Antibody mutations against a FeoA-like protein

The target was the ferrous iron transporter FeoA-like domain-containing protein from Bacillota: MPKKLTEIPVECPCFVQEVRGEGYLRLFDLGFFRDSRVLPLYECAGGGTRVYRVKDTLIALRDADAARIFVEEGM

The starting antibody Fv, numbered sequentially along each chain, was: VH: QVQLVQSGAEVKKPGASVKVSCKAFGYTFTGSFIHWVRQAPGQGLEWVGWIGLRSGRTNYAQKFQGRVTMTRDTSISTAYMELSRLRSDDTAVYYCARQDTLTDYLDIWGQGTMVTVSS VL: DIQMTQSPSSVSASVGDRVTIACRASESVGDDVNWYQQRPGKAPQLLIYAASSLQSGVPSRFSGSGSGTDFTLTINSLQPEDFATYYCQQSYRKHLTFGGGTKLEIK

The predicted pose of the binder on its target:
């Protein structure tokens, strides 16, 4: 069963399955498209935002945006 | 200078446990993973597992699941690998190696720790 | 786990020769293949990452190529210090795997 990206622990790699909801094209432009490998790195100060490695770039996402990204863990 | 320095050689009896340390110098410890890789005499490299140094999360090769424990102490920039219920075919040099979280390769290796298991 | 099959297991060559070492993954790994050199009695050292990128300080006579399942390491104009064992390794999955190694002996 796919999980939300927000459910993936830091330092646990995963692969994007799909992105749901309005504004998904912005997330695609940031690199969150099917089969992208994603690594959650750490939570930003103040909470509610985490930094992810997507290929060779770092992307900060608010939890609301990351919750629309569905991933497969364990890959 | 960036380096990993490992604890010294160990000689153990079958059934015992061994704990090897790996101390990091010259970089931000928690911005990396530490992998453990072993090499039996005359043989190739065998991946044992990794530990994420920020979270302490581990992943072990199936062969070692249940016998290996990887830990770290961030206050002294040191990672550990403990292997239990040793047998003669665990005789090997055990390396620690760094993966920076922004990379997918092992760029810095420790000098290796020889573990000899003999009756 | 992804199996990495390396060939040949050993090769003898002369200084100045061109040597090619092959590595095949049991499933596609994109370009997530690294190459390591291990001199006798020493820890491995990274040579090439991401299939074809040279690590800092590595001589330009080393090159890597490939993507998907088939990868090669090439040493142009072999030098005496290149006597070592070479390993490929995939980083595509969280459980890393190494090839079996290729021992390069200088005639």
């Amino acid at each position: 069963m796919p999980k939300k990206l927000t459910e993936i622990p830091v330092e646990c790699p995963c692969f994007v399955q799909e992105v749901r909801g309005e504004g998904y094209l912005r997330l695609f432009d940031l690199g969150f498209f099917r089969d992208s490998r994603v690594l959650p790195l750490y939570e930003c100060a103040g909470g509610g935002t985490r930094v992810y490695r997507v290929k060779d770039t770092l992307i900060a996402l608010r939890d609301a945006d990351a919750a629309r990204i569905f991933v497969e863990e364990g890959m | 200078q960036v380096q990993l320095v490992q604890s010294g050689a160990e000689v153990k009896k079958p059934g015992a446990s061994v704990k090897v340390s790996c101390k990091a110098f010259g970089y931000t410890f928690t911005g990396s993973f530490i992998h453990w890789v072993r090499q039996a005499p005359g043989q190739g490299l065998e991946w044992v597992g990794w530990i994420g140094l920020r979270s302490g999360r581990t992943n072990y090769a199936q062969k070692f699941q249940g016998r290996v424990t990887m830990t770290r102490d961030t206050s002294i920039s040191t990672a550990y690998m403990e292997l239990s219920r040793l047998r003669s075919d665990d005789t090997a040099v055990y390396y620690c190696a760094r993966q920076d979280t922004l990379t997918d390769y092992l760029d810095i290796w420790g000098q290796g720790t020889m573990v000899t298991v003999s009756s | 786990d992804i199996q990495m099959t390396q060939s040949p297991s050993s090769v003898s060559a002369s200084v100045g020769d061109r040597v090619t070492i092959a590595c095949r993954a049991s499933e596609s790994v994109g370009d997530d293949v690294n190459w390591y050199q291990q001199r006798p009695g020493k820890a491995p050292q990274l040579l090439i990452y991401a299939a074809s990128s040279l690590q800092s300080g590595v001589p330009s006579r080393f090159s890597g190529s490939g993507s998907g399942t088939d990868f090669t390491l090439t040493i142009n104009s072999l030098q005496p210090e290149d006597f070592a064992t070479y390993y490929c390794q995939q980083s595509y999955r969280k459980h890393l795997t190494f090839g079996g190694g290729t021992k390069l002996e200088i005639k």

All structures and binding outcomes described here were predicted by a model, not measured.

The first design carried VH p.Phe33Met in CDR-H1, where phenylalanine rested against target Glu11 and Leu39. Predicted binding was reduced. Methionine only grazed Glu11 and lost Leu39, suggesting that a broad ring covered this surface better than a flexible chain.

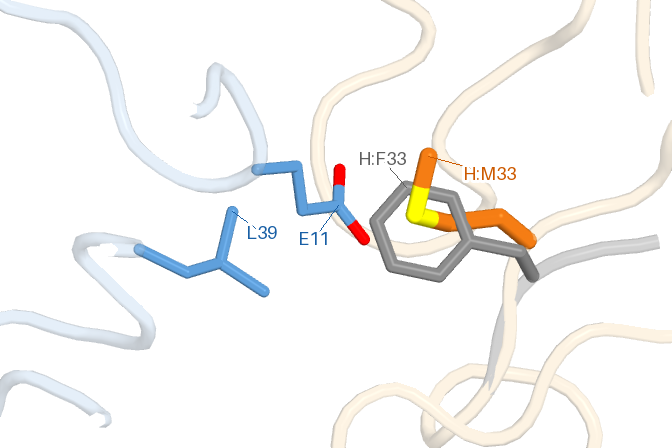
VH p.Phe33Met is shown with target Glu11 and Leu39, with the old side chain gray, the new one orange and target residues blue. The close-ups each come from a single predicted structure, whose polar contacts are dashed; the text counts only contacts that most of the models share.

The next design paired VH p.Ser55Tyr in CDR-H2 with VL p.Ser91Gln in CDR-L3. Ser55 hydrogen-bonded to target Glu11 through backbone and side chain, while the Ser91 backbone bonded to target Arg37. The pair was inferior by the score. Tyrosine traded the side-chain bond for packing on target Val10, Glu11 and Tyr42, and glutamine reached target Met75, but VL Tyr92 lost its bond to Arg37. The added packing may not have repaid the lost bonds.

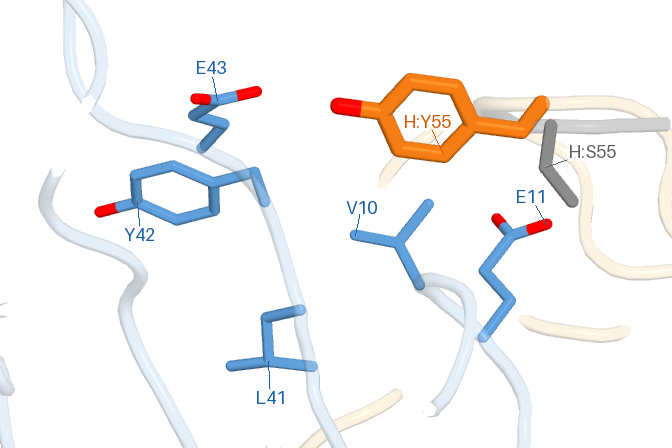
VH p.Ser55Tyr is shown near target Val10, Glu11 and Tyr42.

VH p.Ser32His altered a CDR-H1 residue that skimmed target Glu11, alongside VH p.Thr103Ser in CDR-H3, whose backbone bonded to target Arg53. The modelled interaction got weaker. Both contacts persisted, leaving the decline unexplained.

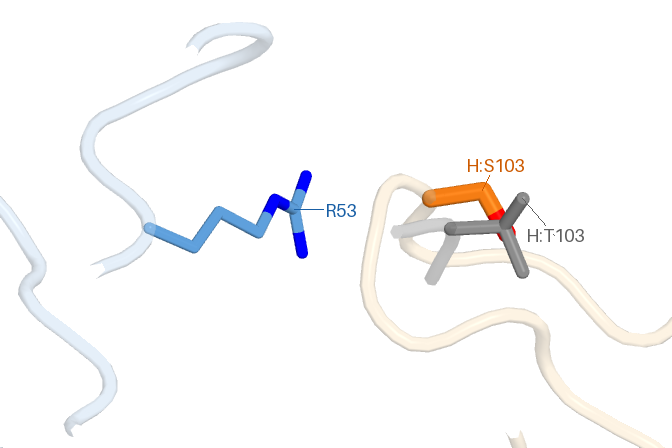
VH p.Thr103Ser appears beside target Arg53.

VH p.Arg57Ile in CDR-H2 and VL p.Lys94Trp in CDR-L3 replaced residues lying against target Pro9 and Gly74, respectively. Predicted binding was improved, and this design became the baseline. Isoleucine met target Glu11 and Cys12, tryptophan covered target Pro13 and Leu39, and VH Trp50 and Asn59 gained contact with target Met75. Hydrophobic side chains probably suited this largely nonpolar patch, though neither mutation was tested alone.

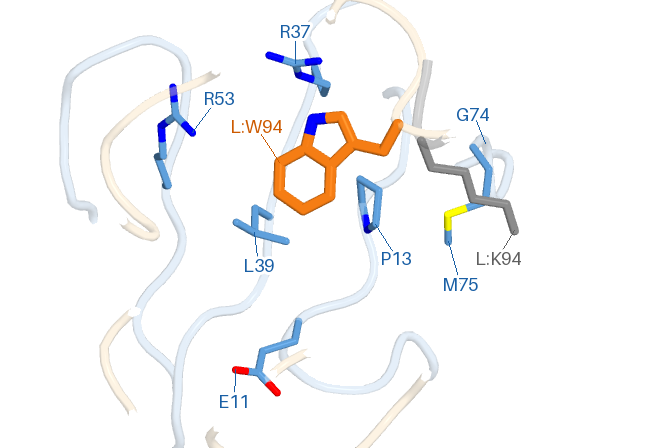
VL p.Lys94Trp is shown among target Pro13, Leu39, Gly74 and Met75.

VL p.Gly30Asn changed a CDR-L1 position with no persistent target contact. The design was superior by the score, and the mutation was kept. Asparagine made no lasting contact either, but VL Trp94 gained a backbone bond with target Gly74 and packing on Met75, while VH Trp50 left target Pro13 and VH Ile57 left Glu11. The benefit was presumably indirect.

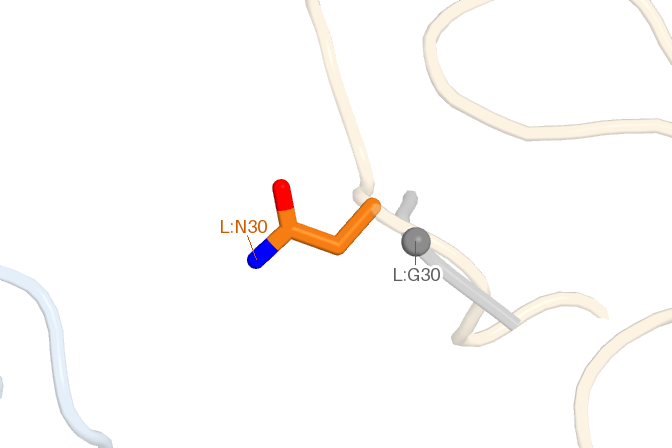
VL p.Gly30Asn is shown with no target residue near enough to draw.

VH p.Leu53Ala shortened a CDR-H2 residue whose backbone bonded to target Glu11. It was predicted to be strongly deleterious. That bond disappeared, as did the one between VL Trp94 and target Gly74. Leucine's side chain may have held the loop so that its backbone faced the glutamate.

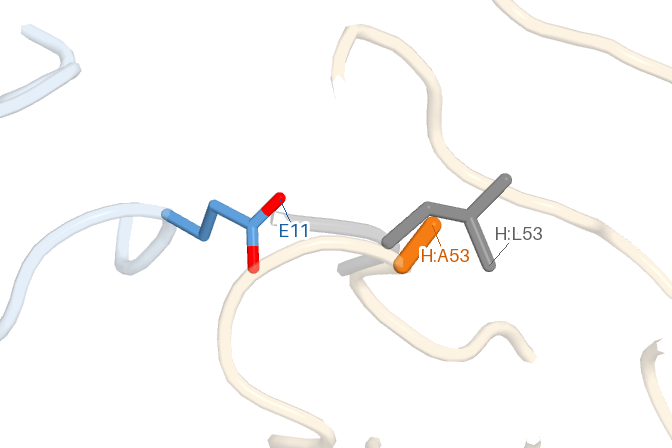
VH p.Leu53Ala appears beside target Glu11.

VH p.Gly52Arg and p.Ser55Trp in CDR-H2 came with VH p.Asp104Tyr in CDR-H3. Gly52 lightly touched target Glu11, Ser55 bonded to it, and Asp104 formed salt bridges with target Arg37 and Arg53. By the model, this design was far less likely to bind. It could not be placed reliably on the target. Crowding around Glu11 and loss of the negative charge were both plausible causes.

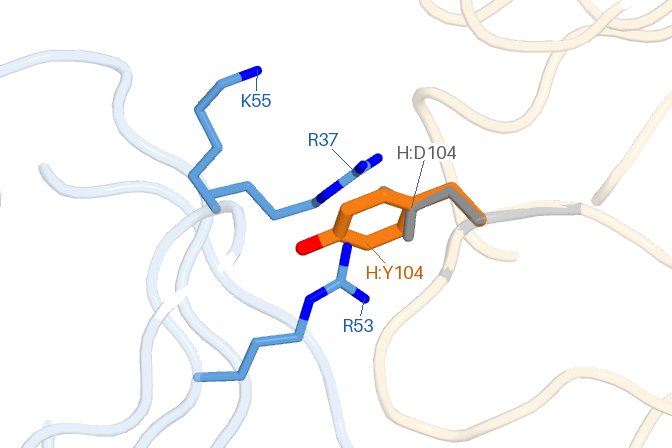
VH p.Asp104Tyr is overlaid on the earlier design's pose, near target Arg37, Arg53 and Lys55.

Another design combined VH p.Asn59Arg in CDR-H2 with VH p.Thr103Ala and p.Asp104Ser. The original residues touched target Met75, bonded to Arg53, and bridged Arg37 and Arg53, respectively. The modelled interaction got much weaker. The first two contacts survived, but serine offered the arginines only hydrogen bonds. Lost charge pairing was the likeliest cause, although it was not isolated.

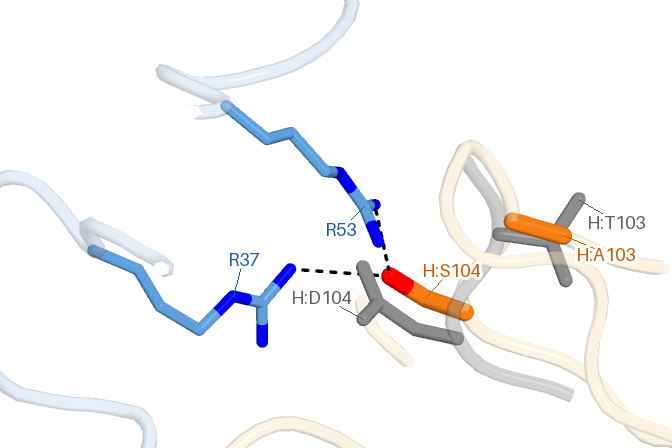
VH p.Asp104Ser and p.Thr103Ala are shown with target Arg37 and Arg53.

VL p.Arg93Tyr replaced a CDR-L3 arginine that lay against target Phe15 and Met75, formed a salt bridge with Glu72 and bonded to the Glu73 backbone. Predicted binding was reduced. Tyrosine preserved the packing but neither polar interaction, suggesting that arginine's charged tip mattered.

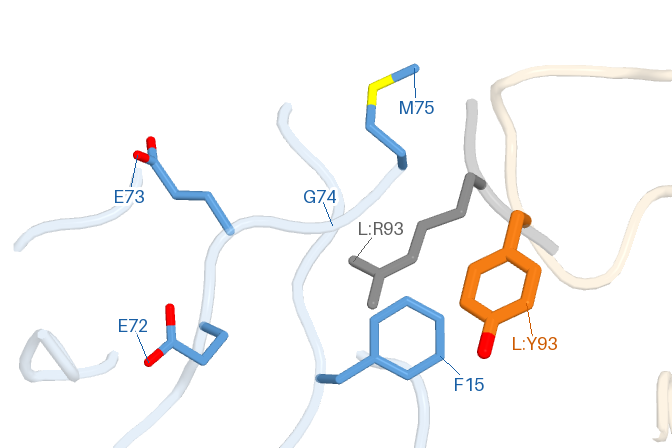
VL p.Arg93Tyr appears among target Phe15, Glu72, Glu73 and Met75.

VH p.Arg54Phe in CDR-H2 accompanied VL p.His95Met in CDR-L3. Arg54 touched target Tyr42 and made a backbone bond to Glu11, while His95 touched target Met75. This design was inferior by the score. Phenylalanine kept the bond but exchanged Tyr42 for target Val10, and methionine still touched Met75. Losing Tyr42 may have contributed, as may the loss of VL Trp94's bond to target Gly74.

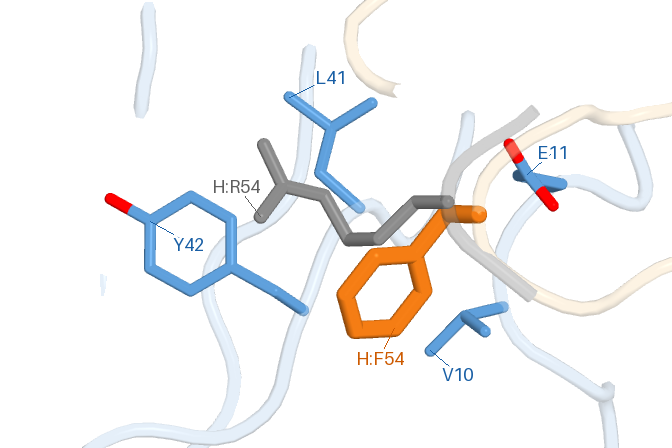
VH p.Arg54Phe is shown near target Val10, Glu11 and Tyr42.

VH p.Phe33Ala and p.Thr103Lys were joined by VL p.Asp32Glu in CDR-L1. Phe33 covered target Glu11 and Leu39, Thr103 bonded to target Arg53, and Asp32 formed a salt bridge with target Arg37. Predicted binding was greatly reduced. Lysine kept the backbone bond and glutamate the salt bridge, but alanine had no stable contact. As with methionine earlier, the missing ring was a likely contributor.

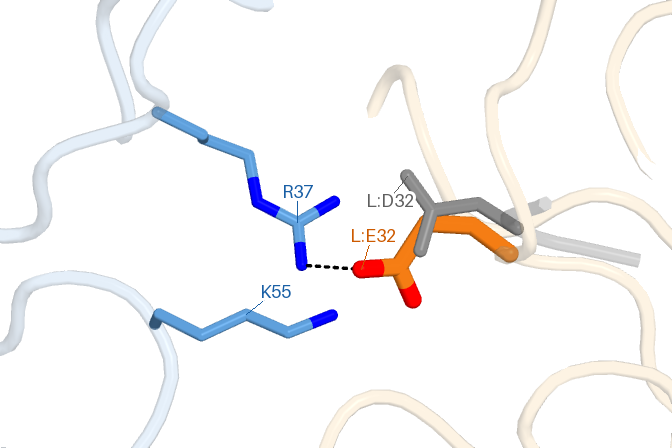
VL p.Asp32Glu appears beside target Arg37 and Lys55.

VH p.Gly52Lys, alone, changed the glycine that brushed target Glu11. The design was far inferior by the score. The model found no dependable binding arrangement, despite lysine's charge complementing the glutamate, which suggested a lack of room.

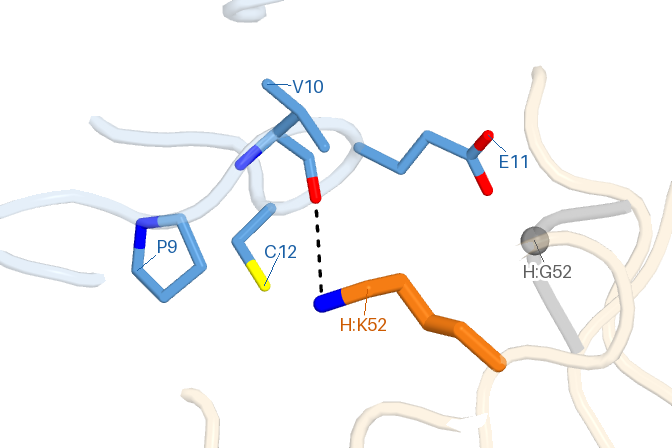
VH p.Gly52Lys is shown with target Pro9, Val10, Glu11 and Cys12.

VH p.Gly52Leu put an uncharged side chain at the same spot beside target Glu11. It was predicted to be severely deleterious, and its placement was also uncertain. The results with arginine, lysine and leucine together implied a need for glycine's small size or backbone freedom.

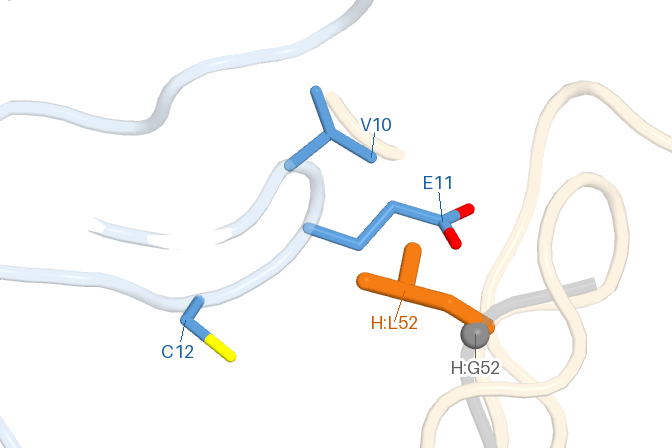
VH p.Gly52Leu is overlaid on the earlier design's pose, near target Val10, Glu11 and Cys12.

VH p.Ile57Ala and VL p.Trp94Arg came next. Isoleucine contacted target Pro9 and Cys12; tryptophan covered target Pro13, Leu39 and Met75 and bonded to Gly74. The modelled interaction got weaker. Alanine made only glancing contacts, while arginine still reached Pro13, Gly74 and Met75 but lost Leu39. Reduced nonpolar packing was the probable cost.

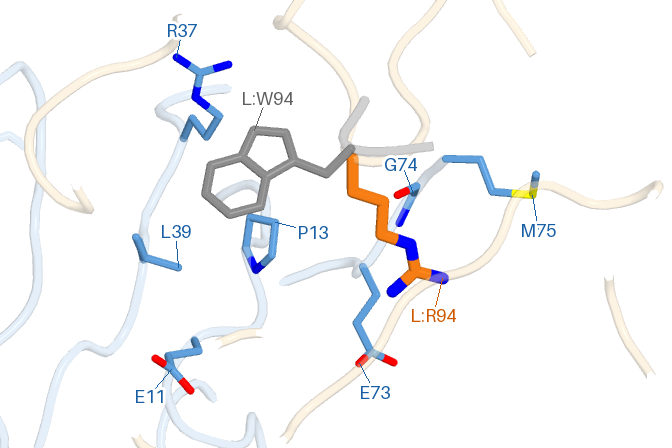
VL p.Trp94Arg appears among target Pro13, Leu39, Gly74 and Met75.

VH p.Ile57Ala was then paired with VH p.Ser55Ala, removing the branched chain on target Pro9 and Cys12 and the hydroxyl bonded to Glu11. Predicted binding was essentially unchanged, and the baseline stayed. Both alanines nestled against Glu11 and, with VH Gly56, bonded to it through their backbones, perhaps offsetting the losses. This tolerance pointed toward the tryptophan replacement as the preceding design's main liability.

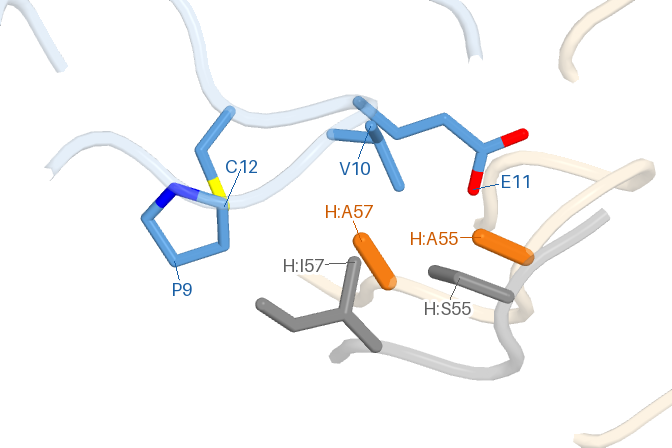
VH p.Ile57Ala and p.Ser55Ala are shown with target Pro9, Val10, Glu11 and Cys12.

VL p.Ser53Asn in CDR-L2 was combined with VL p.Ser91Gln and p.His95Asn. Ser53 had no regular target contact, the Ser91 backbone bonded to target Arg37, and His95 touched target Met75. By the model, the design was more likely to bind, and all three mutations were kept. Asn53 remained uninvolved, Gln91 retained its bond, and Asn95 added a backbone-to-backbone bond with Met75. That bond may have outweighed packing lost elsewhere on target Met75 and Leu58, but no single mutation could be credited.

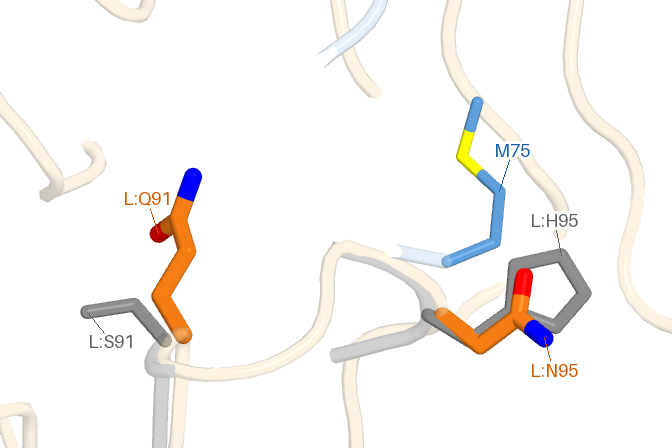
VL p.His95Asn and p.Ser91Gln appear with target Met75.

This last design was the best overall, far superior to the start by the score, with a confidently modelled interface. It carried VH p.Arg57Ile and VL p.Gly30Asn, p.Ser53Asn, p.Ser91Gln, p.Lys94Trp and p.His95Asn: VH: QVQLVQSGAEVKKPGASVKVSCKAFGYTFTGSFIHWVRQAPGQGLEWVGWIGLRSGITNYAQKFQGRVTMTRDTSISTAYMELSRLRSDDTAVYYCARQDTLTDYLDIWGQGTMVTVSS VL: DIQMTQSPSSVSASVGDRVTIACRASESVNDDVNWYQQRPGKAPQLLIYAASNLQSGVPSRFSGSGSGTDFTLTINSLQPEDFATYYCQQQYRWNLTFGGGTKLEIK

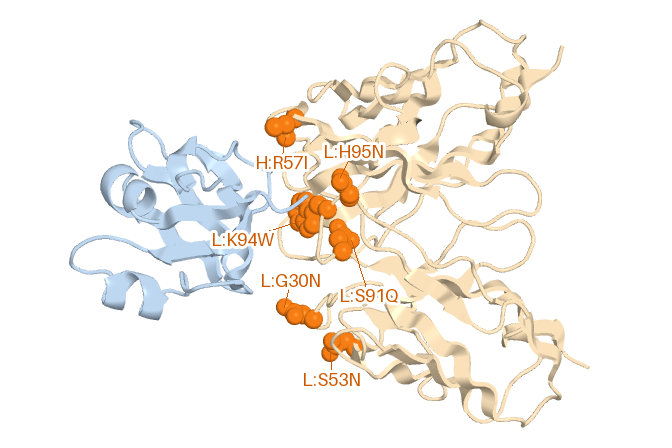
The final complex is shown with the target pale blue, the binder pale orange and side chains differing from the start as orange spheres.

The predictions favored a binder that held target Glu11 with the backbone of VH residues 53 to 55, keeping glycine at VH 52, leucine at VH 53 and an aromatic ring at VH 33. They favored acidic residues at VH 104, facing target Arg37 and Arg53, and at VL 32, facing Arg37, supported by backbone bonds from both CDR3 loops. In CDR-L3 they preferred Arg93 for target Glu72, Trp94 over target Pro13 and Leu39, and backbone pairing with the target's C-terminus. VH 55 and 57 tolerated alanine together. The changes to avoid were bulk at VH 52, truncation at VH 53, loss of the rings at VH 33 or VL 94, and loss of charge at VH 104 or VL 93, although the evidence for VH 104 and VL 94 came only from combined mutations.